Side-chain replacements in a minibinder against peptidyl-tRNA hydrolase

The starting design is a helical minibinder of 84 residues that rests against a helix and the neighbouring strands of peptidyl-tRNA hydrolase from Hymenoptera. All structures and binding effects described here are computed rather than measured, and they may be mistaken.

Target sequence: MVIVVRSDLPMGKGKTAAQCAHAALECCRQTLNNKKKQLMFESWLRCGQPKIVVKIPNEEELLILAGKAERAGLITAIIKDAGITQLKPGTVTVVGIGPGFNETIDSLTSRLKLL

Starting design: QTEIERARELVRRAVAAARARPPDSPESKRRRAEELADALYYLGRKYPGVFTPEERALVEALSRTSDAERSERLLEQLARRLSQ

In silico complex, binder last:
Amino acid sequence: MVIVVRSDLPMGKGKTAAQCAHAALECCRQTLNNKKKQLMFESWLRCGQPKIVVKIPNEEELLILAGKAERAGLITAIIKDAGITQLKPGTVTVVGIGPGFNETIDSLTSRLKLL
Amino acid sequence: QTEIERARELVRRAVAAARARPPDSPESKRRRAEELADALYYLGRKYPGVFTPEERALVEALSRTSDAERSERLLEQLARRLSQ
């Protein structure tokens, strides 16, 4: 699983952590609803639910990456801010990708730097 | 209908961002079109009502084309429809 965070938003550590948690939960919810992904999901759970958090510079690049992940058949979770902070309501903040095969995820995300 | 309106704002921003990067070659025209098509594919999947049938057809055509000049014409047609 890779969680992709916009680095151009004024989010504090607590907000960023909460948005990443939302992304992981939504990725898992979608995966559980997909029978084709059950063996992969169980394997990911047994391996300790490995997650990498990476940064991306803006909304355009985030949506492009999310589109590539969808075309690759990966679970994607778009996370929006509810407007509790200085962000506009509905601001896209984070995209979660996976869980999925490491090669497929790495082909899309290995160029991105760790948050 | 706030969610669809916000999704259409995302679409308009994605198109505007693509157009703000003027291409300097046939390859950069194709790359811009491909990247925009990926972003719009995602938004169409997550927000099924975000496109009119005509807009969806343009997005699909943008995804399939490998011709740089056709990519540019499709992008301009899409931008015009979204400016309404």
């Amino acid at each position: 699983m890779v969680i992709v965070v916009r680095s151009d938003l004024p989010m504090g550590k607590g907000k960023t952590a909460a948005q990443c948690a939302h992304a992981a939960l939504e990725c898992c919810r979608q995966t559980l609803n997909n029978k084709k992904k059950q063996l992969m999901f169980e394997s990911w759970l047994r391996c300790g639910q490995p997650k990498i958090v990476v940064k991306i510079p803006n909304e355009e690049e985030l949506l492009i990456l999310a589109g590539k992940a969808e075309r690759a058949g990966l679970i994607t979770a778009i996370i929006k801010d509810a407007g509790i902070t200085q962000l506009k309501p509905g601001t896209v903040t984070v995209v979660g990708i996976g869980p999925g095969f490491n090669e497929t995820i790495d082909s899309l995300t290995s160029r991105l730097k760790l948050l | 209908q706030t969610e669809i309106e916000r999704a259409r704002e995302l679409v308009r921003r994605a198109v505007a961002a693509a157009r703000a990067r003027p291409p300097d070659s046939p390859e950069s025209k194709r790359r811009r079109a491909e990247e925009l098509a990926d972003a719009l594919y995602y938004l169409g999947r997550k927000y099924p009502g975000v496109f009119t049938p005509e807009e969806r057809a343009l997005v699909e055509a943008l995804s399939r084309t490998s011709d740089a000049e056709r990519s540019e014409r499709l992008l301009e047609q899409l931008a015009r429809r979204l400016s309404q």

The binder's second helix supplies most of the interface. Its Ala39, Tyr42 and Leu43 cover a largely nonpolar patch around the target's Leu63, Ile64 and Ile78, while Asp38, Arg45 and Lys46 pair with charges at the rim. The first helix and the loop after it add salt bridges to the target's Glu59, Glu60 and Lys80. Each candidate is made from the best design so far, initially this one.

1. Carrying alanine in place of Asp38, the binder is predicted to bind far worse than the starting design. The aspartate lies against the target's Ile64 and Gly67 and forms salt bridges with its Lys68 and Arg71. A methyl group can pair with neither charge, which may explain why no reliable binding position emerges.

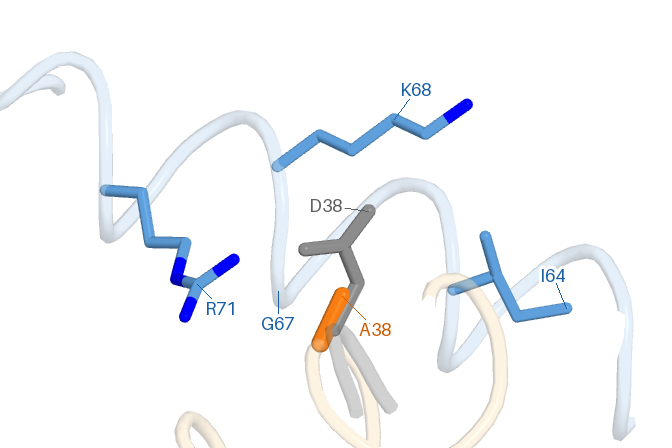
Alanine (orange) in place of the binder's Asp38 (gray), with the target's Ile64, Gly67, Lys68 and Arg71 in blue. In every panel, a dashed line is a polar contact in that particular model; the text goes by what most predictions agree on, which may be fewer bonds.

2. Once proline in place of Glu3 and leucine in place of Arg21 are introduced, predicted binding becomes much weaker. The original residues form salt bridges with the target's Lys80 and Glu60, respectively, and the candidate cannot be placed with confidence. Both charges disappear, and proline may also disturb the first helix, so neither replacement can be blamed alone.

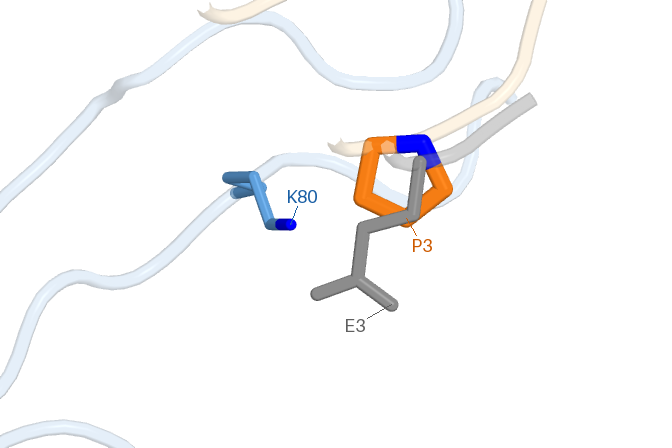
Proline in place of the binder's Glu3, overlaid on the earlier pose beside the target's Lys80.

3. Grafting threonine in place of Ala39 onto the starting design greatly loosens its modelled grip. Alanine fits against the target's Leu63 and Ile64. Threonine keeps the first contact and hydrogen-bonds to the Ile64 backbone, but the binder's Leu43 loses touch with Leu63. A branched, polar side chain seems to disrupt close packing here despite the added bond.

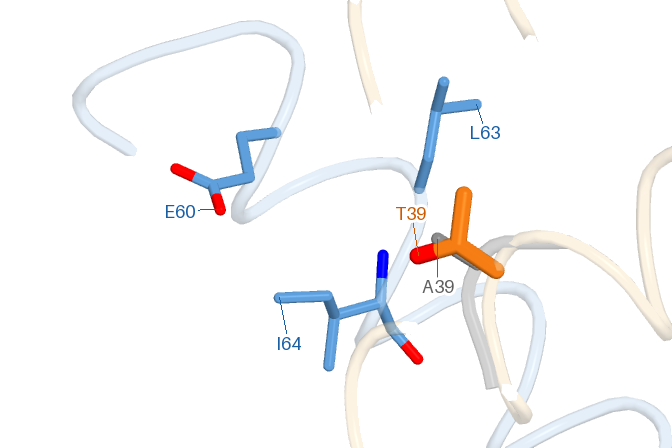
Threonine in place of the binder's Ala39, with the target's Glu60, Leu63 and Ile64.

4. With tyrosine in place of Leu10 and serine in place of Arg70, the binder is expected to bind far worse. Leu10 rests on the target's Glu59 and Val92, whereas the binder's Arg70 makes no lasting contact. The candidate's placement is uncertain. Crowding by the larger ring is plausible, although an indirect effect of the serine cannot be excluded.

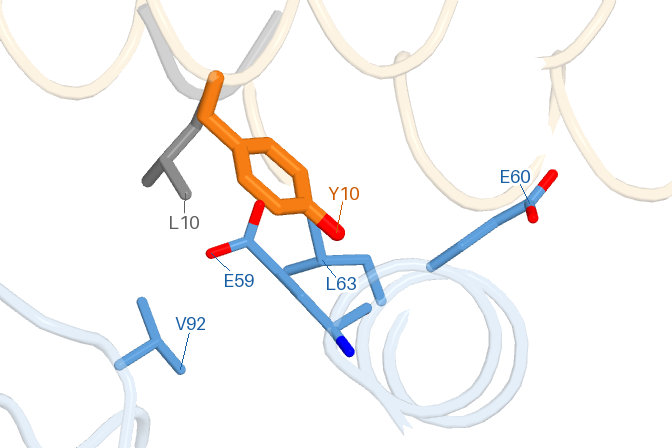
Tyrosine in place of the binder's Leu10, overlaid on the earlier pose near the target's Glu59, Leu63 and Val92.

5. Once histidine stands in place of Ala14 and isoleucine in place of Glu35, the design becomes a weaker binder in the prediction. Originally, Ala14 grazes the target's Glu60 and Glu35 lies against its Ile64. The binder now sits differently, with histidine on the target's Pro50 and isoleucine on its Ser43, Trp44, Cys47 and Pro50. These contacts apparently fail to compensate for the original arrangement.

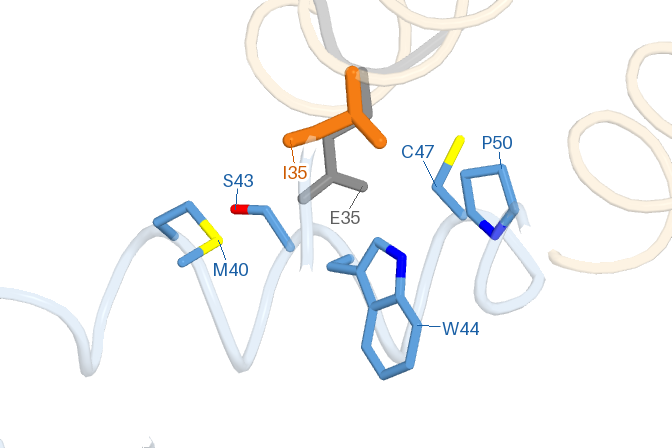
Isoleucine in place of the binder's Glu35, with the old binder overlaid on the new pose near the target's Ser43, Trp44, Cys47 and Pro50.

6. Putting tyrosine in place of Arg45 sharply loosens the computed grip on the target. Arginine forms a salt bridge with the target's Glu70, which a neutral ring cannot reproduce. That loss probably contributes to the lack of a well-defined complex.

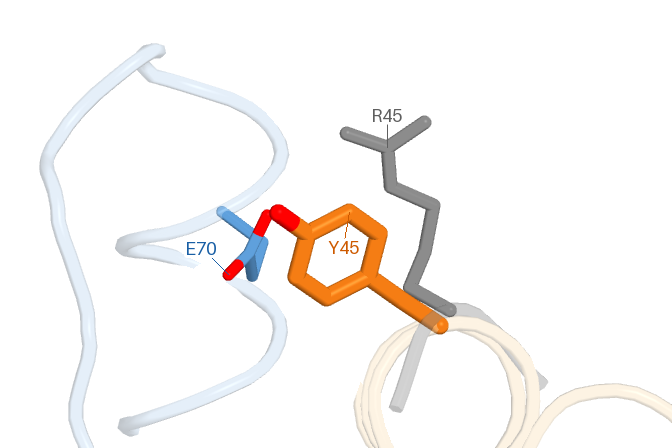
Tyrosine in place of the binder's Arg45, overlaid on the earlier pose beside the target's Glu70.

7. Carrying glutamine in place of Asp38 and tryptophan in place of Tyr47, the binder has far lower predicted affinity. Glutamine lacks the charge that pairs with the target's Lys68 and Arg71, and tryptophan removes a tyrosine that hydrogen-bonds to its Lys80. No dependable pose results. The effects are inseparable, but agree with the first candidate in suggesting a need for an acid at position 38.

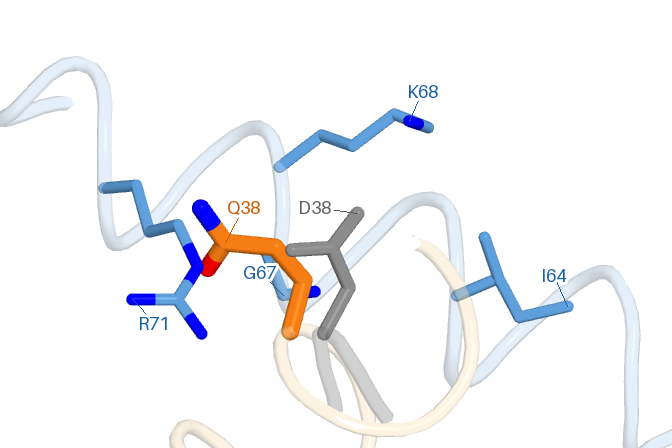
Glutamine in place of the binder's Asp38, overlaid on the earlier pose near the target's Lys68 and Arg71.

8. Once leucine is introduced in place of Tyr41, modelled binding becomes much weaker. The tyrosine lies across the target's Glu70 and Arg71, whereas leucine holds no steady contact, presumably because it is too short. Nearby, the binder's Asp38 cedes its salt bridge with the target's Lys68 to Glu35. The binder's Tyr42 leaves the target's Leu63 and gains a hydrogen bond to Thr76, while the binder's Lys46 loses one there.

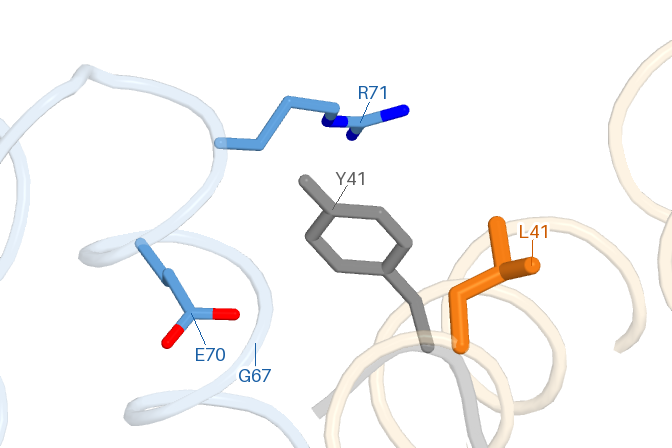
Leucine in place of the binder's Tyr41, with the target's Gly67, Glu70 and Arg71.

9. Grafting on serine in place of Ala14 and arginine in place of Lys46 leaves the predicted grip about the same. Position 14 remains marginal, brushing the target's Leu63 instead of Glu60. Lysine bonds to the target's Glu70 and Thr76, while arginine simply rests on its Ile78, so those polar bonds appear replaceable. The starting design remains the best so far.

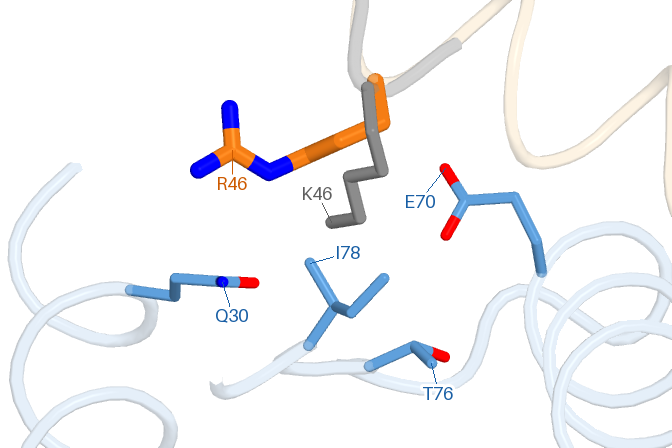
Arginine in place of the binder's Lys46, with the target's Gln30, Glu70, Thr76 and Ile78.

10. Carrying only histidine in place of Ala14, the binder is predicted to bind far worse. Histidine presses against the target's Glu60, which alanine scarcely reaches, and the binder's Ser63 loses its hydrogen bond to the target's Arg71. Since serine is tolerated in the preceding candidate, size is the likelier difficulty than polarity.

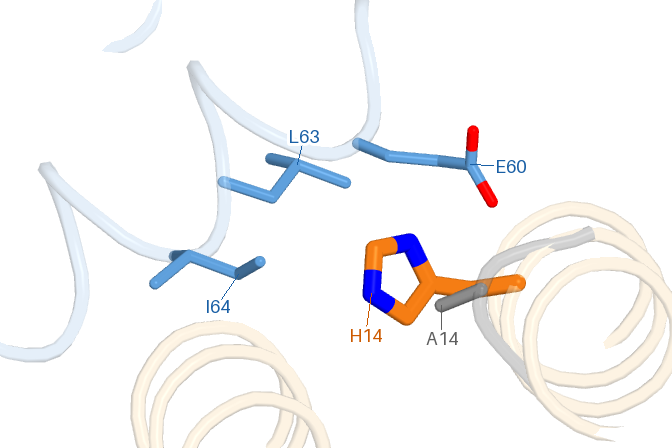
Histidine in place of the binder's Ala14, with the target's Glu60, Leu63 and Ile64.

11. Once aspartate in place of Glu35 and glutamate in place of Ala61 are introduced, predicted binding becomes tighter. The shorter acid keeps contact with the target's Ile64 and adds a salt bridge to its Lys68, while the binder's Tyr42 gains a hydrogen bond to the target's Thr76. Position 61 makes no stable contact before or after. Neither replacement is tested alone, and both are carried forward in the best design so far.

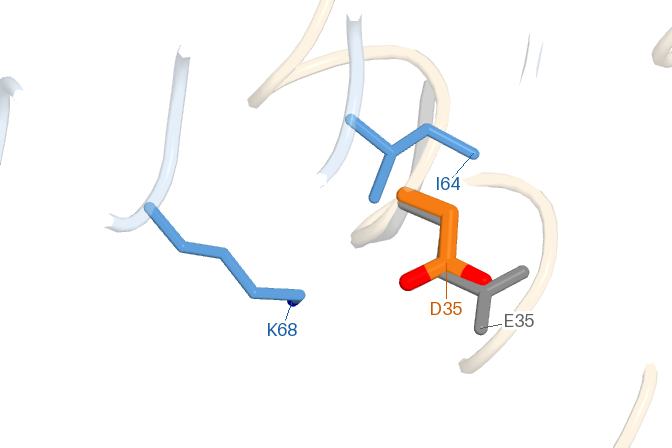
Aspartate in place of the binder's Glu35, with the target's Ile64 and Lys68.

12. Grafting glutamine in place of Ala37 and glutamate in place of Leu43 onto this new design greatly loosens its expected grip. Ala37 only skims the target's Arg71, but Leu43 sits against its Leu63. The candidate has no convincing placement, perhaps because burying a charge on a nonpolar patch is costly, though the glutamine may contribute.

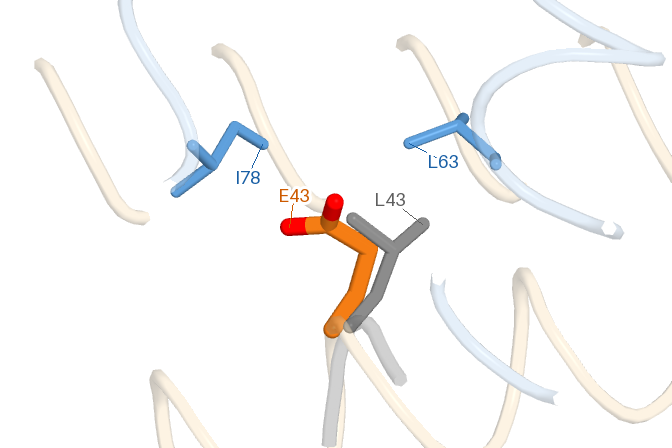
Glutamate in place of the binder's Leu43, overlaid on the earlier pose near the target's Leu63 and Ile78.

13. With glycine in place of Asp35 and threonine in place of Ser63, the binder is computed to bind much like the best design so far. Glycine loses the salt bridge to the target's Lys68 and hardly meets Ile64, while threonine gives up the hydrogen bond to its Arg71. The binder's Asp38 shifts from the target's Gly67 to Ile64, and the binder's Leu10 parts from the target's Glu59. Neither lost bond seems essential, which cautions against attributing the earlier gain to the salt bridge alone. These replacements are not kept.

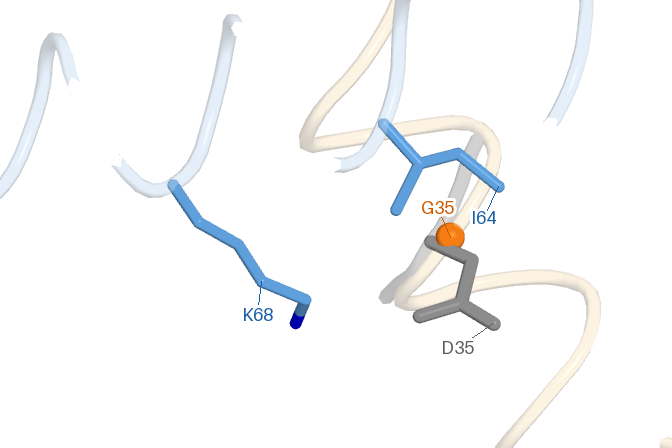
Glycine in place of the binder's Asp35, with the target's Ile64 and Lys68.

14. Once tyrosine is again put in place of Arg45, now alongside Asp35 and Glu61, predicted binding becomes far weaker. The salt bridge to the target's Glu70 is again removed and the pose is uncertain, strengthening the inference that this charge pair matters.

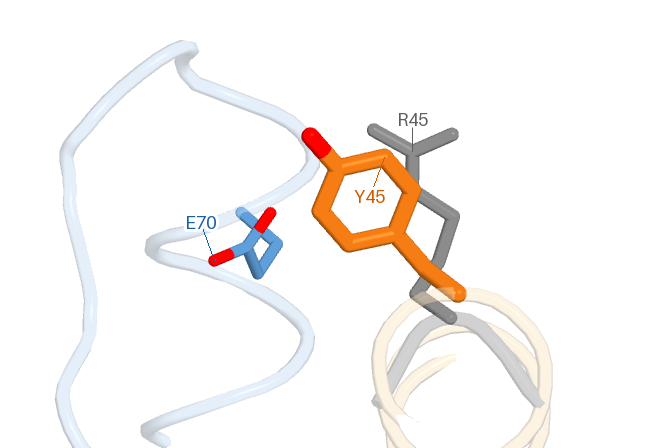
Tyrosine in place of the binder's Arg45, with the target's Glu70.

15. Adding tryptophan in place of Tyr42 and alanine in place of Leu43 severely loosens the modelled grip. Tyr42 nestles among the target's Leu63, Ala66, Gly67, Glu70, Thr76 and Ile78, and Leu43 also covers Leu63. No trustworthy arrangement is found for the candidate. Tryptophan may be too bulky, alanine too small, or both.

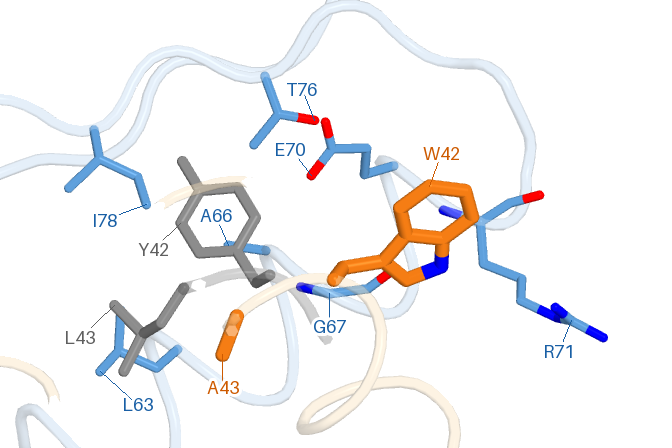
Tryptophan and alanine in place of the binder's Tyr42 and Leu43, with the target's Leu63, Ala66, Gly67, Thr76 and Ile78.

16. Carrying phenylalanine in place of Tyr42, the binder is predicted to bind better than the best design so far. The ring retains its contacts with the target's Leu63, Ala66, Gly67, Glu70 and Ile78, but neither touches nor hydrogen-bonds to Thr76. In this largely nonpolar site, the hydrogen bond may not repay the cost of stripping water from the hydroxyl. The replacement is kept.

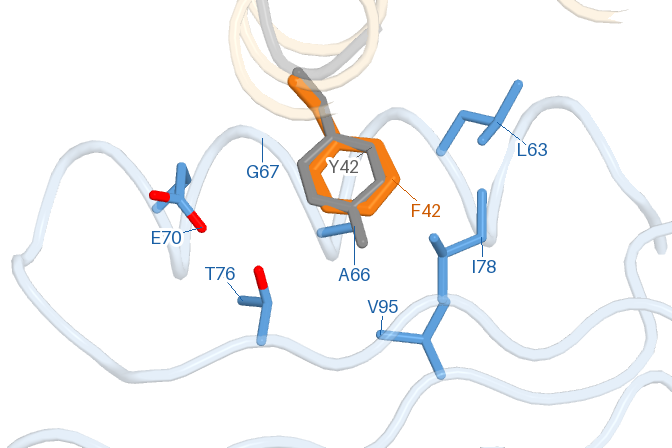
Phenylalanine in place of the binder's Tyr42, with the target's Leu63, Ala66, Gly67, Glu70, Thr76 and Ile78.

The best design overall combines Asp35, Phe42 and Glu61, and is predicted to bind far better than the starting design.

Final design: QTEIERARELVRRAVAAARARPPDSPESKRRRAEDLADALYFLGRKYPGVFTPEERALVEELSRTSDAERSERLLEQLARRLSQ

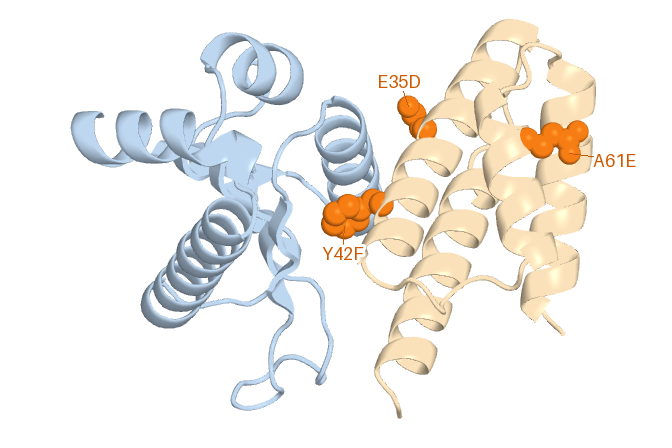
The final complex, with the target in pale blue, the binder in pale orange and the side chains that differ from the start as orange spheres.

Against this target, the predictions favor a binder helix with a snug nonpolar centre and a complementary charged rim. At the centre, they prefer phenylalanine at binder position 42, flanked by a small Ala39 and a nonpolar Leu43. At the rim, they favor an acid at position 38 for the target's Lys68 and Arg71, arginine at 45 for its Glu70, and tyrosine at 41 to span Glu70 and Arg71. The binder's Asp35 and Glu61 help as a pair, although positions 35, 46 and 63 tolerate some change. Support for retaining its Glu3, Leu10, Arg21, Leu43 and Tyr47 is less direct, since each is replaced only alongside another residue. The predictions argue against neutralizing position 38 or 45, removing the ring at 41 and adding bulk at 14 or 39, and more tentatively against enlarging the ring at 42 or burying a charge at 43.